# Changing a nanobody against an archaeal TfoX N-terminal domain-containing protein

Target, a TfoX N-terminal domain-containing protein from Archaea: MPSGANSLEKVRSVLPEITARKMMGEYLLYMDGILFGGIYDDRLLLKITKASSTMLKEYDSALPYDGGGEMILFSEPYDEELLKKVVMAMVPELRK

Starting nanobody, numbered sequentially along its chain: EVQLQASGGGFVQPGGSLRLSCAASGYTLSDYSIGWFRQAPGKEREFVSAILSDIDGTTYYADSVKGRFTISRDNSKNTVYLQMNSLRAEDTATYYCAPAKGAGTSDDSDEYGYWGQGTQVTVSS

This is the structural model for those sequences.
């Protein structure tokens, strides 16, 4: 299902440095050129890494789409300080 | 600037298979997100598939090809492949590959640069 620009703006308000690219009506999210997650069906999903799995133990998992890999659902209302911390911790882990 | 050349097209009957190749010389292709697009006469160029440059090699497919096409990358050959199975008449098009501009990728052809000549795929009985 497509994601709306309002969902992207909510994430940008917390993470103003991200770059977003539209893919099949959804958004791919990059920090420092590193893909860390996306917005799928208006849901913020983060890649599973050592940092995200550790810092987000209480968050549910979800699939971005049928056949996609499991991700962590960062549910609203956003804990803004946690989101900032987890994304910054994830970036070095996802760098090639 | 990176320029890519698609090859491997041909004539095939419905239900058949083809593998397209996307290669460049003088550049490390794995540093780029690579997209496949196609265009039939009189139609707009449409997104087919992409393989991203992230550590996981994330892939995306248009709904019309999902389950039938597989994108892959062979770094030892500096080549991206598009394996096309269960081909249908509506898959007939010129297929192009291109690198994404900048850090990300999308299904928008304007986010890709430096289109080479494509390779023709014709699916007919």
């Amino acid at each position: 299902m497509p994601s709306g620009a309002n969902s992207l703006e909510k994430v940008r308000s917390v993470l103003p440095e991200i770059t977003a690219r539209k893919m099949m009506g959804e958004y791919l999210l990059y920090m420092d050129g590193i893909l860390f997650g996306g917005i799928y069906d208006d849901r913020l999903l983060l890649k599973i890494t050592k940092a995200s799995s550790t810092m987000l133990k209480e968050y549910d998992s979800a699939l971005p789409y049928d056949g996609g890999g499991e991700m962590i659902l960062f549910s609203e209302p956003y804990d803004e300080e946690l989101l900032k911390k987890v994304v910054m911790a994830m970036v070095p882990e996802l760098r090639k | 600037e990176v320029q890519l050349q698609a090859s491997g097209g041909g004539f095939v009957q419905p239900g058949g298979s083809l593998r397209l190749s996307c290669a460049a010389s003088g550049y490390t292709l794995s540093d780029y997100s690579i997209g496949w697009f196609r265009q039939a006469p009189g139609k707009e160029r449409e997104f087919v598939s992409a393989i991203l440059s992230d550590i996981d090699g994330t892939t995306y497919y248009a709904d019309s090809v999902k389950g039938r096409f597989t994108i892959s990358r062979d770094n030892s050959k500096n080549t991206v492949y598009l394996q096309m199975n269960s081909l249908r008449a509506e898959d007939t098009a010129t297929y192009y590959c291109a690198p994404a501009k900048g850090a990300g990728t999308s299904d928008d052809s304007d986010e890709y640069g430096y289109w080479g000549q494509g390779t023709q795929v014709t699916v007919s009985s």

Every structure and outcome here reflects how a prediction model sees the interface, and none is a laboratory measurement.

## Round 1: G104R

G104R, in the binder's CDR3, ranks lower than the starting design. Gly104 only grazes the target's Arg21 and Tyr30, and the variant cannot be placed reliably. A long, positive side chain may be unwelcome so near Arg21.

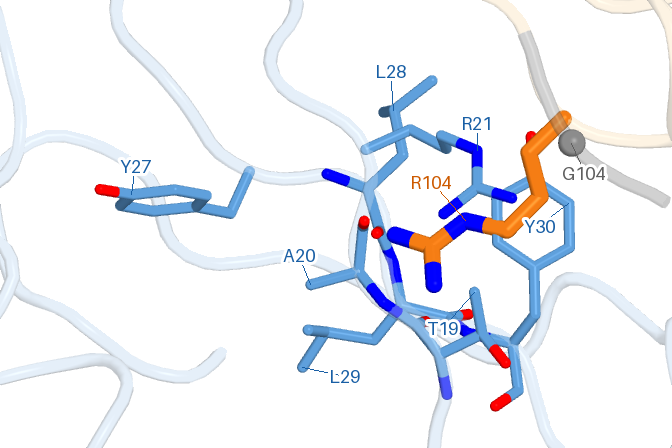
G104R overlaid on the earlier pose, with the old residue gray, the new one orange, and target residues, including Arg21 and Tyr30, blue. Each close-up shows one of several predicted models, with close polar atoms joined by dashes; the text counts only contacts that most of the models share.

## Round 2: D107E

Predicted affinity decreases with D107E in CDR3. Asp107 pairs its backbone with that of target Lys22, rests against Met23 and Met24, and hydrogen-bonds to the Met24 backbone. Glutamate keeps the charge yet gives no dependable pose, suggesting that side-chain length matters here.

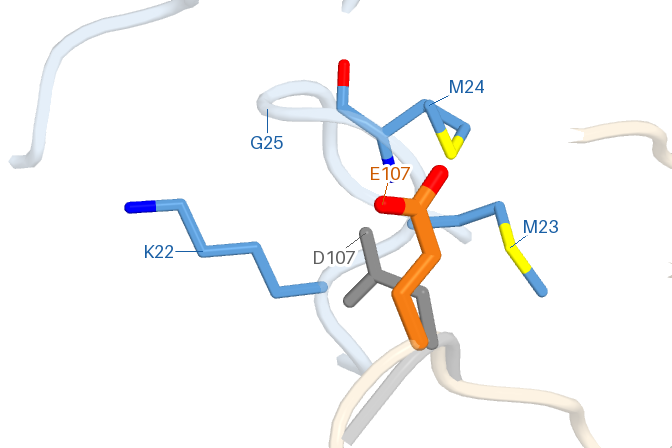
D107E on the earlier pose, beside target Lys22, Met23 and Met24.

## Round 3: L52K and D107P

Together, L52K in CDR2 and D107P are expected to hurt. Leu52 lightly touches target Leu28, Tyr30 and Leu35, while the variant's placement is uncertain. Proline lacks an amide hydrogen and could disrupt the backbone pairing with target Lys22, though either change may be responsible.

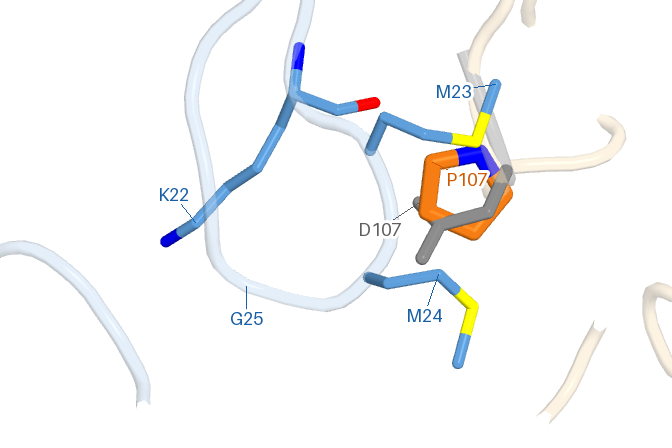
D107P superimposed on the earlier pose, near target Lys22 through Gly25.

## Round 4: I55M

The calculation disfavors I55M in CDR2. Ile55 sits against target Leu94, whereas the methionine variant has no trustworthy pose. Both residues are hydrophobic, so isoleucine's branched shape may be what suits this spot.

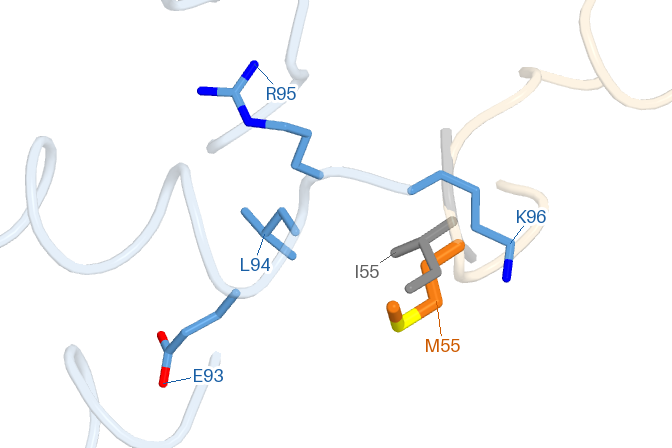
I55M with target Glu93, Leu94, Arg95 and Lys96.

## Round 5: D56L

D56L, also in CDR2, is predicted to destabilize the complex. Asp56 forms a salt bridge with target Lys47, which leucine cannot do. That loss plausibly explains why no clear binding mode emerges.

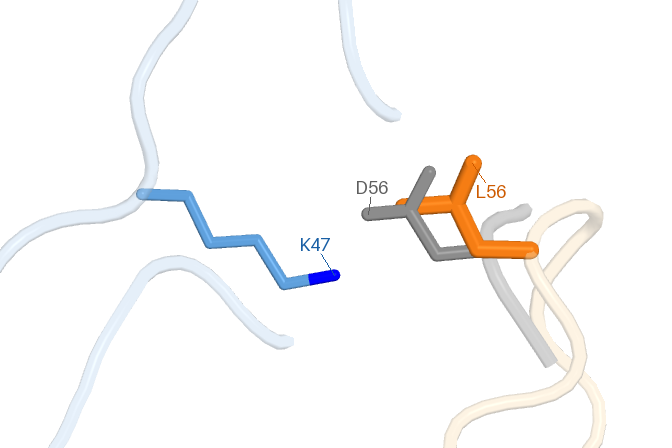
D56L laid over the earlier pose, next to target Lys47.

## Round 6: T58Y and G104S

The pair T58Y and G104S ranks lower. In CDR2, Thr58 just brushes target Leu35 and Lys47, much as Gly104 brushes Arg21 and Tyr30. Both changes add bulk where room may be scarce, but the pose is unreliable and neither can be singled out.

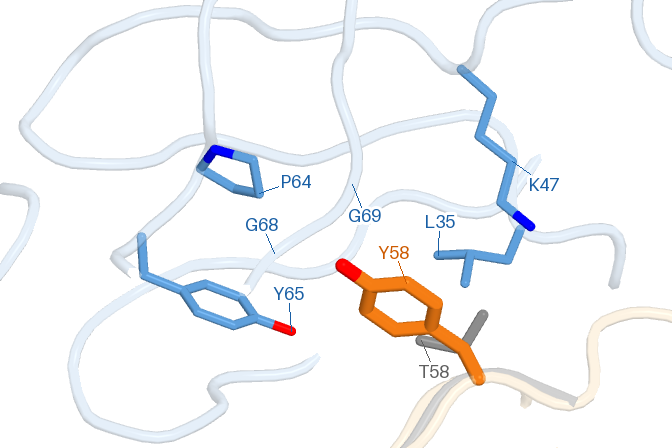
T58Y on the earlier pose, among target Leu35, Lys47 and Tyr65.

## Round 7: T105M and D107L

With T105M and D107L in CDR3, predicted affinity decreases. Thr105 hydrogen-bonds through its backbone to target Tyr30, and Asp107 engages the target's Lys22 to Met24 stretch. The variant has no convincing pose, perhaps because of methionine's length, the missing carboxylate, or both.

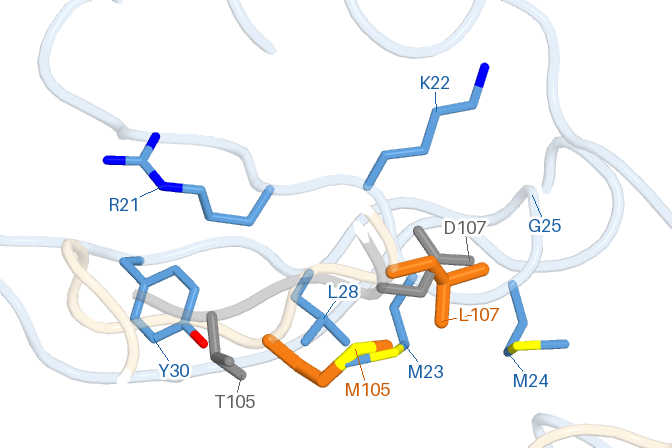
T105M and D107L overlaid on the earlier pose, with target Lys22, Met23, Met24 and Tyr30.

## Round 8: D54W and D107S

Combining D54W with D107S is disfavored. Asp54, in CDR2, lies against target Leu35 and forms a salt bridge with Lys47. The new contacts are uncertain, but each change removes a carboxylate that the interface may depend on.

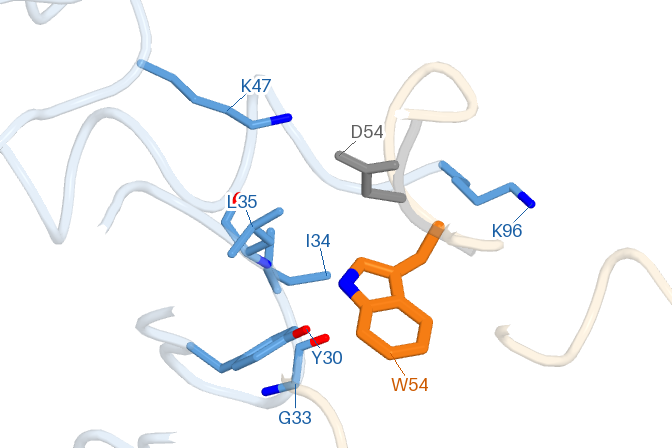
D54W on the earlier pose, near target Leu35, Lys47 and Lys96.

## Round 9: G104D

G104D is expected to hurt. Aspartate might complement target Arg21, which Gly104 skims, yet no reliable complex results. Since both positive and negative replacements rank lower, glycine's small size or backbone freedom probably matters more than charge.

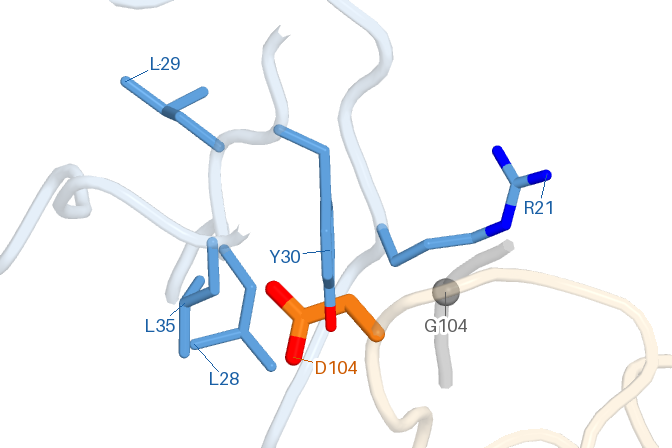
G104D superimposed on the earlier pose, beside target Arg21 and Tyr30.

## Round 10: D54T and E111D

D54T with E111D ranks lower, leaving the starting design as the running best. Threonine cannot keep Asp54's salt bridge to target Lys47, and shortening Glu111 in CDR3 may strain its bridge to target Arg21. Either could contribute, and the pose is too uncertain to tell.

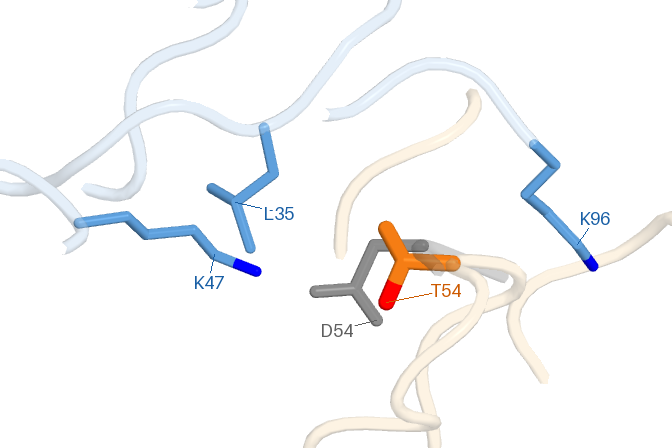
D54T on the earlier pose, with target Leu35, Lys47 and Lys96.

## Round 11: S53N and T105V

Predicted affinity increases greatly with S53N in CDR2 and T105V in CDR3, and both enter the running best. Asn53 keeps serine's backbone hydrogen bond to target Lys96. Val105 keeps its backbone bond to target Tyr30 and now also nestles against Met23. Swapping threonine's hydroxyl for a methyl preserves the shape while offering methionine a nonpolar neighbor.

Elsewhere, binder Leu52 and Thr58 settle onto target Leu35, and the Ala103 backbone bonds to target Arg21. Binder Asp54 loses its contact with Leu35, and binder Tyr60 loses those with target Tyr40 and Tyr65. Better nonpolar packing is a plausible reason for the gain, but the credit belongs to the pair.

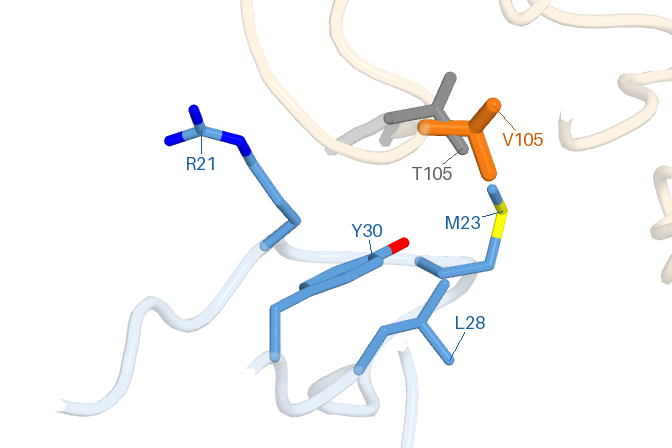
T105V with target Arg21, Met23, Leu28 and Tyr30.

## Round 12: A103V and V105T

A103V with the reversion V105T ranks far lower than the running best. Val103 retains alanine's backbone bond to target Arg21 and its contact with Gly33, and also reaches Tyr30. Thr105 still bonds to Tyr30 but gives up target Met23, and binder Leu52 comes off Leu35. This fits a role for Val105, although the extra bulk at 103 could also be responsible.

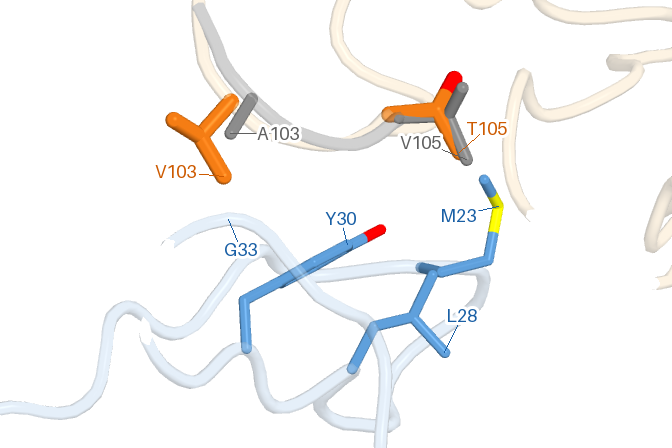
A103V and V105T with target Met23, Leu28, Tyr30 and Gly33.

## Round 13: D107L

On its own, D107L is predicted to destabilize the complex severely. Aspartate's contacts with target Lys22, Met23 and Met24 give way to an undefined pose. Leucine might seem suited to methionines, but this site appears to need a short polar group that can bond to the target's backbone.

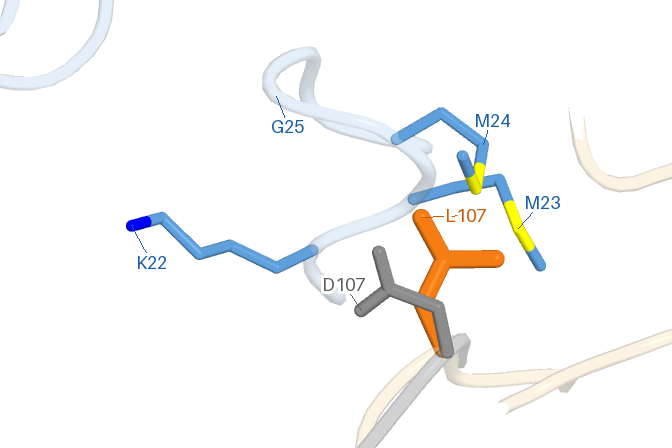
D107L laid over the earlier pose, beside target Lys22 through Gly25.

## Round 14: S106E

S106E in CDR3 is strongly disfavored. Ser106 lies against target Arg21, so a salt bridge is conceivable, but the variant cannot be positioned with confidence. Glutamate may simply be too large here.

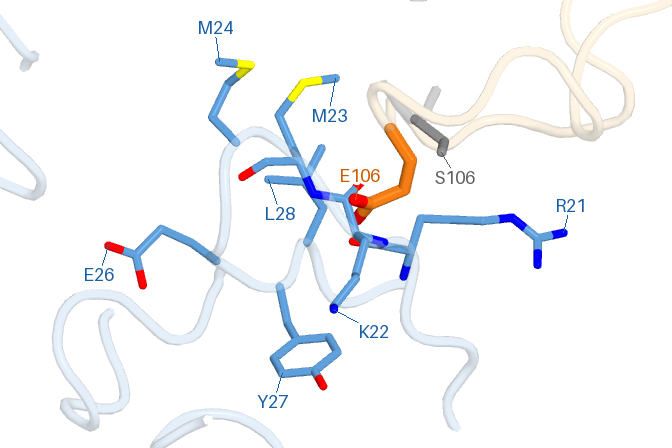
S106E on the earlier pose, near target Arg21, Lys22 and Met23.

## Round 15: V105P

Predicted affinity decreases sharply with V105P. Valine supplies a contact with target Met23 and a backbone bond to Tyr30, while proline yields no credible pose. Its ring removes the amide hydrogen and constrains the loop, which could spoil both interactions.

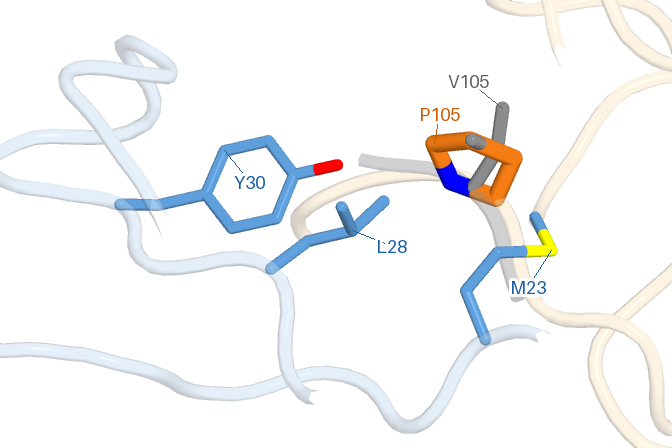
V105P with target Met23, Leu28 and Tyr30.

## Round 16: A103L

A103L is expected to hurt badly. Ala103 fits against target Gly33 while its backbone bonds to Arg21, and with leucine the arrangement becomes uncertain. Crowding is a reasonable inference, also compatible with the round that included A103V.

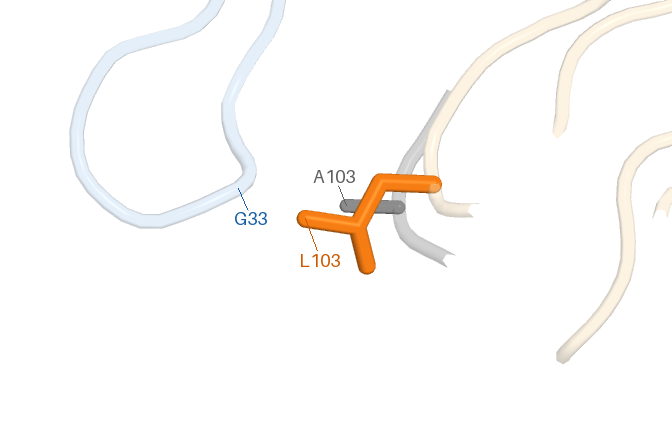
A103L beside target Gly33.

## Round 17: G57D

G57D in CDR2 ranks higher and joins the running best. Neither glycine nor aspartate touches the target consistently, so the contacts do not explain the gain.

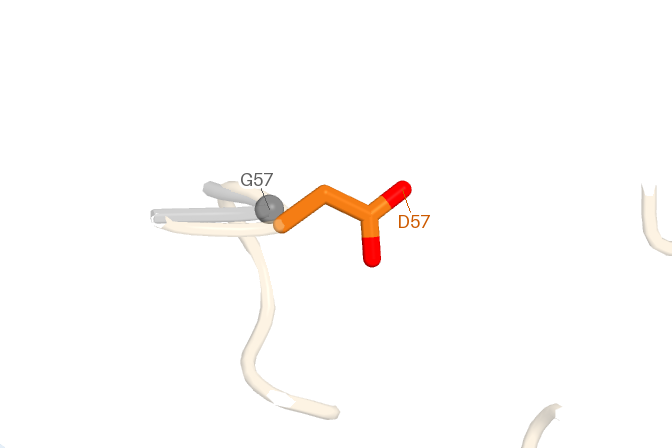
G57D, with no target residue near enough to be drawn.

## Round 18: L52E

The calculation favors L52E, which is carried forward. Like leucine, Glu52 rests on target Leu35, but it also lies against Tyr30 and hydrogen-bonds to it. The backbone of binder Lys101 gains a bond to target Arg21. Glutamate may suit this mixed surface because its methylenes offer nonpolar contact while its carboxylate can accept a bond from the tyrosine hydroxyl.

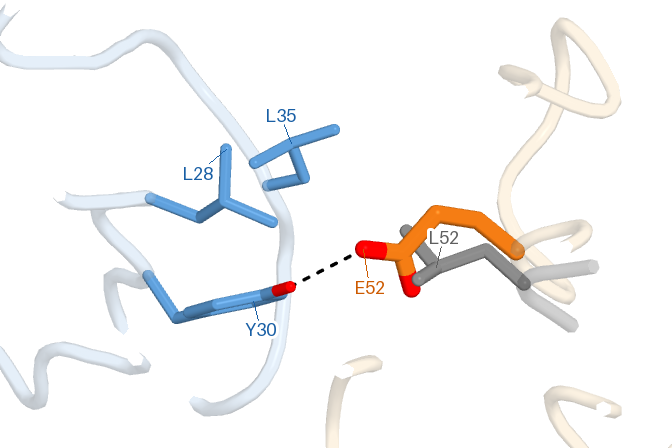
L52E with target Leu28, Tyr30 and Leu35.

## The resulting design

The best design carries L52E, S53N, G57D and T105V. It ranks far higher than the start, and its interface is predicted with confidence.

Final sequence: EVQLQASGGGFVQPGGSLRLSCAASGYTLSDYSIGWFRQAPGKEREFVSAIENDIDDTTYYADSVKGRFTISRDNSKNTVYLQMNSLRAEDTATYYCAPAKGAGVSDDSDEYGYWGQGTQVTVSS

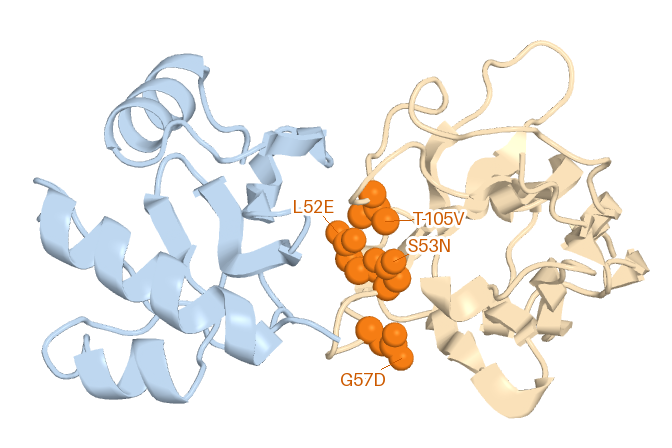
The final complex, with the target pale blue, the binder pale orange and the changed side chains as orange spheres.

## What this target wants from a binder

The predictions favor a CDR3 that lies close along target Arg21 to Met24 and Tyr30, held largely by backbone hydrogen bonds. That means small binder residues at 103, 104 and 106, a compact nonpolar valine at 105, and aspartate at 107. Binder Glu111 pairs with Arg21, while framework Phe47 and Tyr60 cover the target's Met23, Met24 and Leu28 patch.

In CDR2, the favored design presents Glu52 to target Tyr30 and Leu35, branched Ile55 to Leu94, and Asp54, Asp56 and Thr58 to Lys47. The backbones of binder Ser30 and Asn53 hold target Lys96, and binder Asp57 is favored without a steady contact.

The predictions disfavor bulk at binder positions 103, 104 and 106, proline at 105, and loss of the acid at 56. Even conservative changes such as I55M and D107E are expected to hurt, and a nearby opposite charge on the target is not reason enough to add a charged side chain.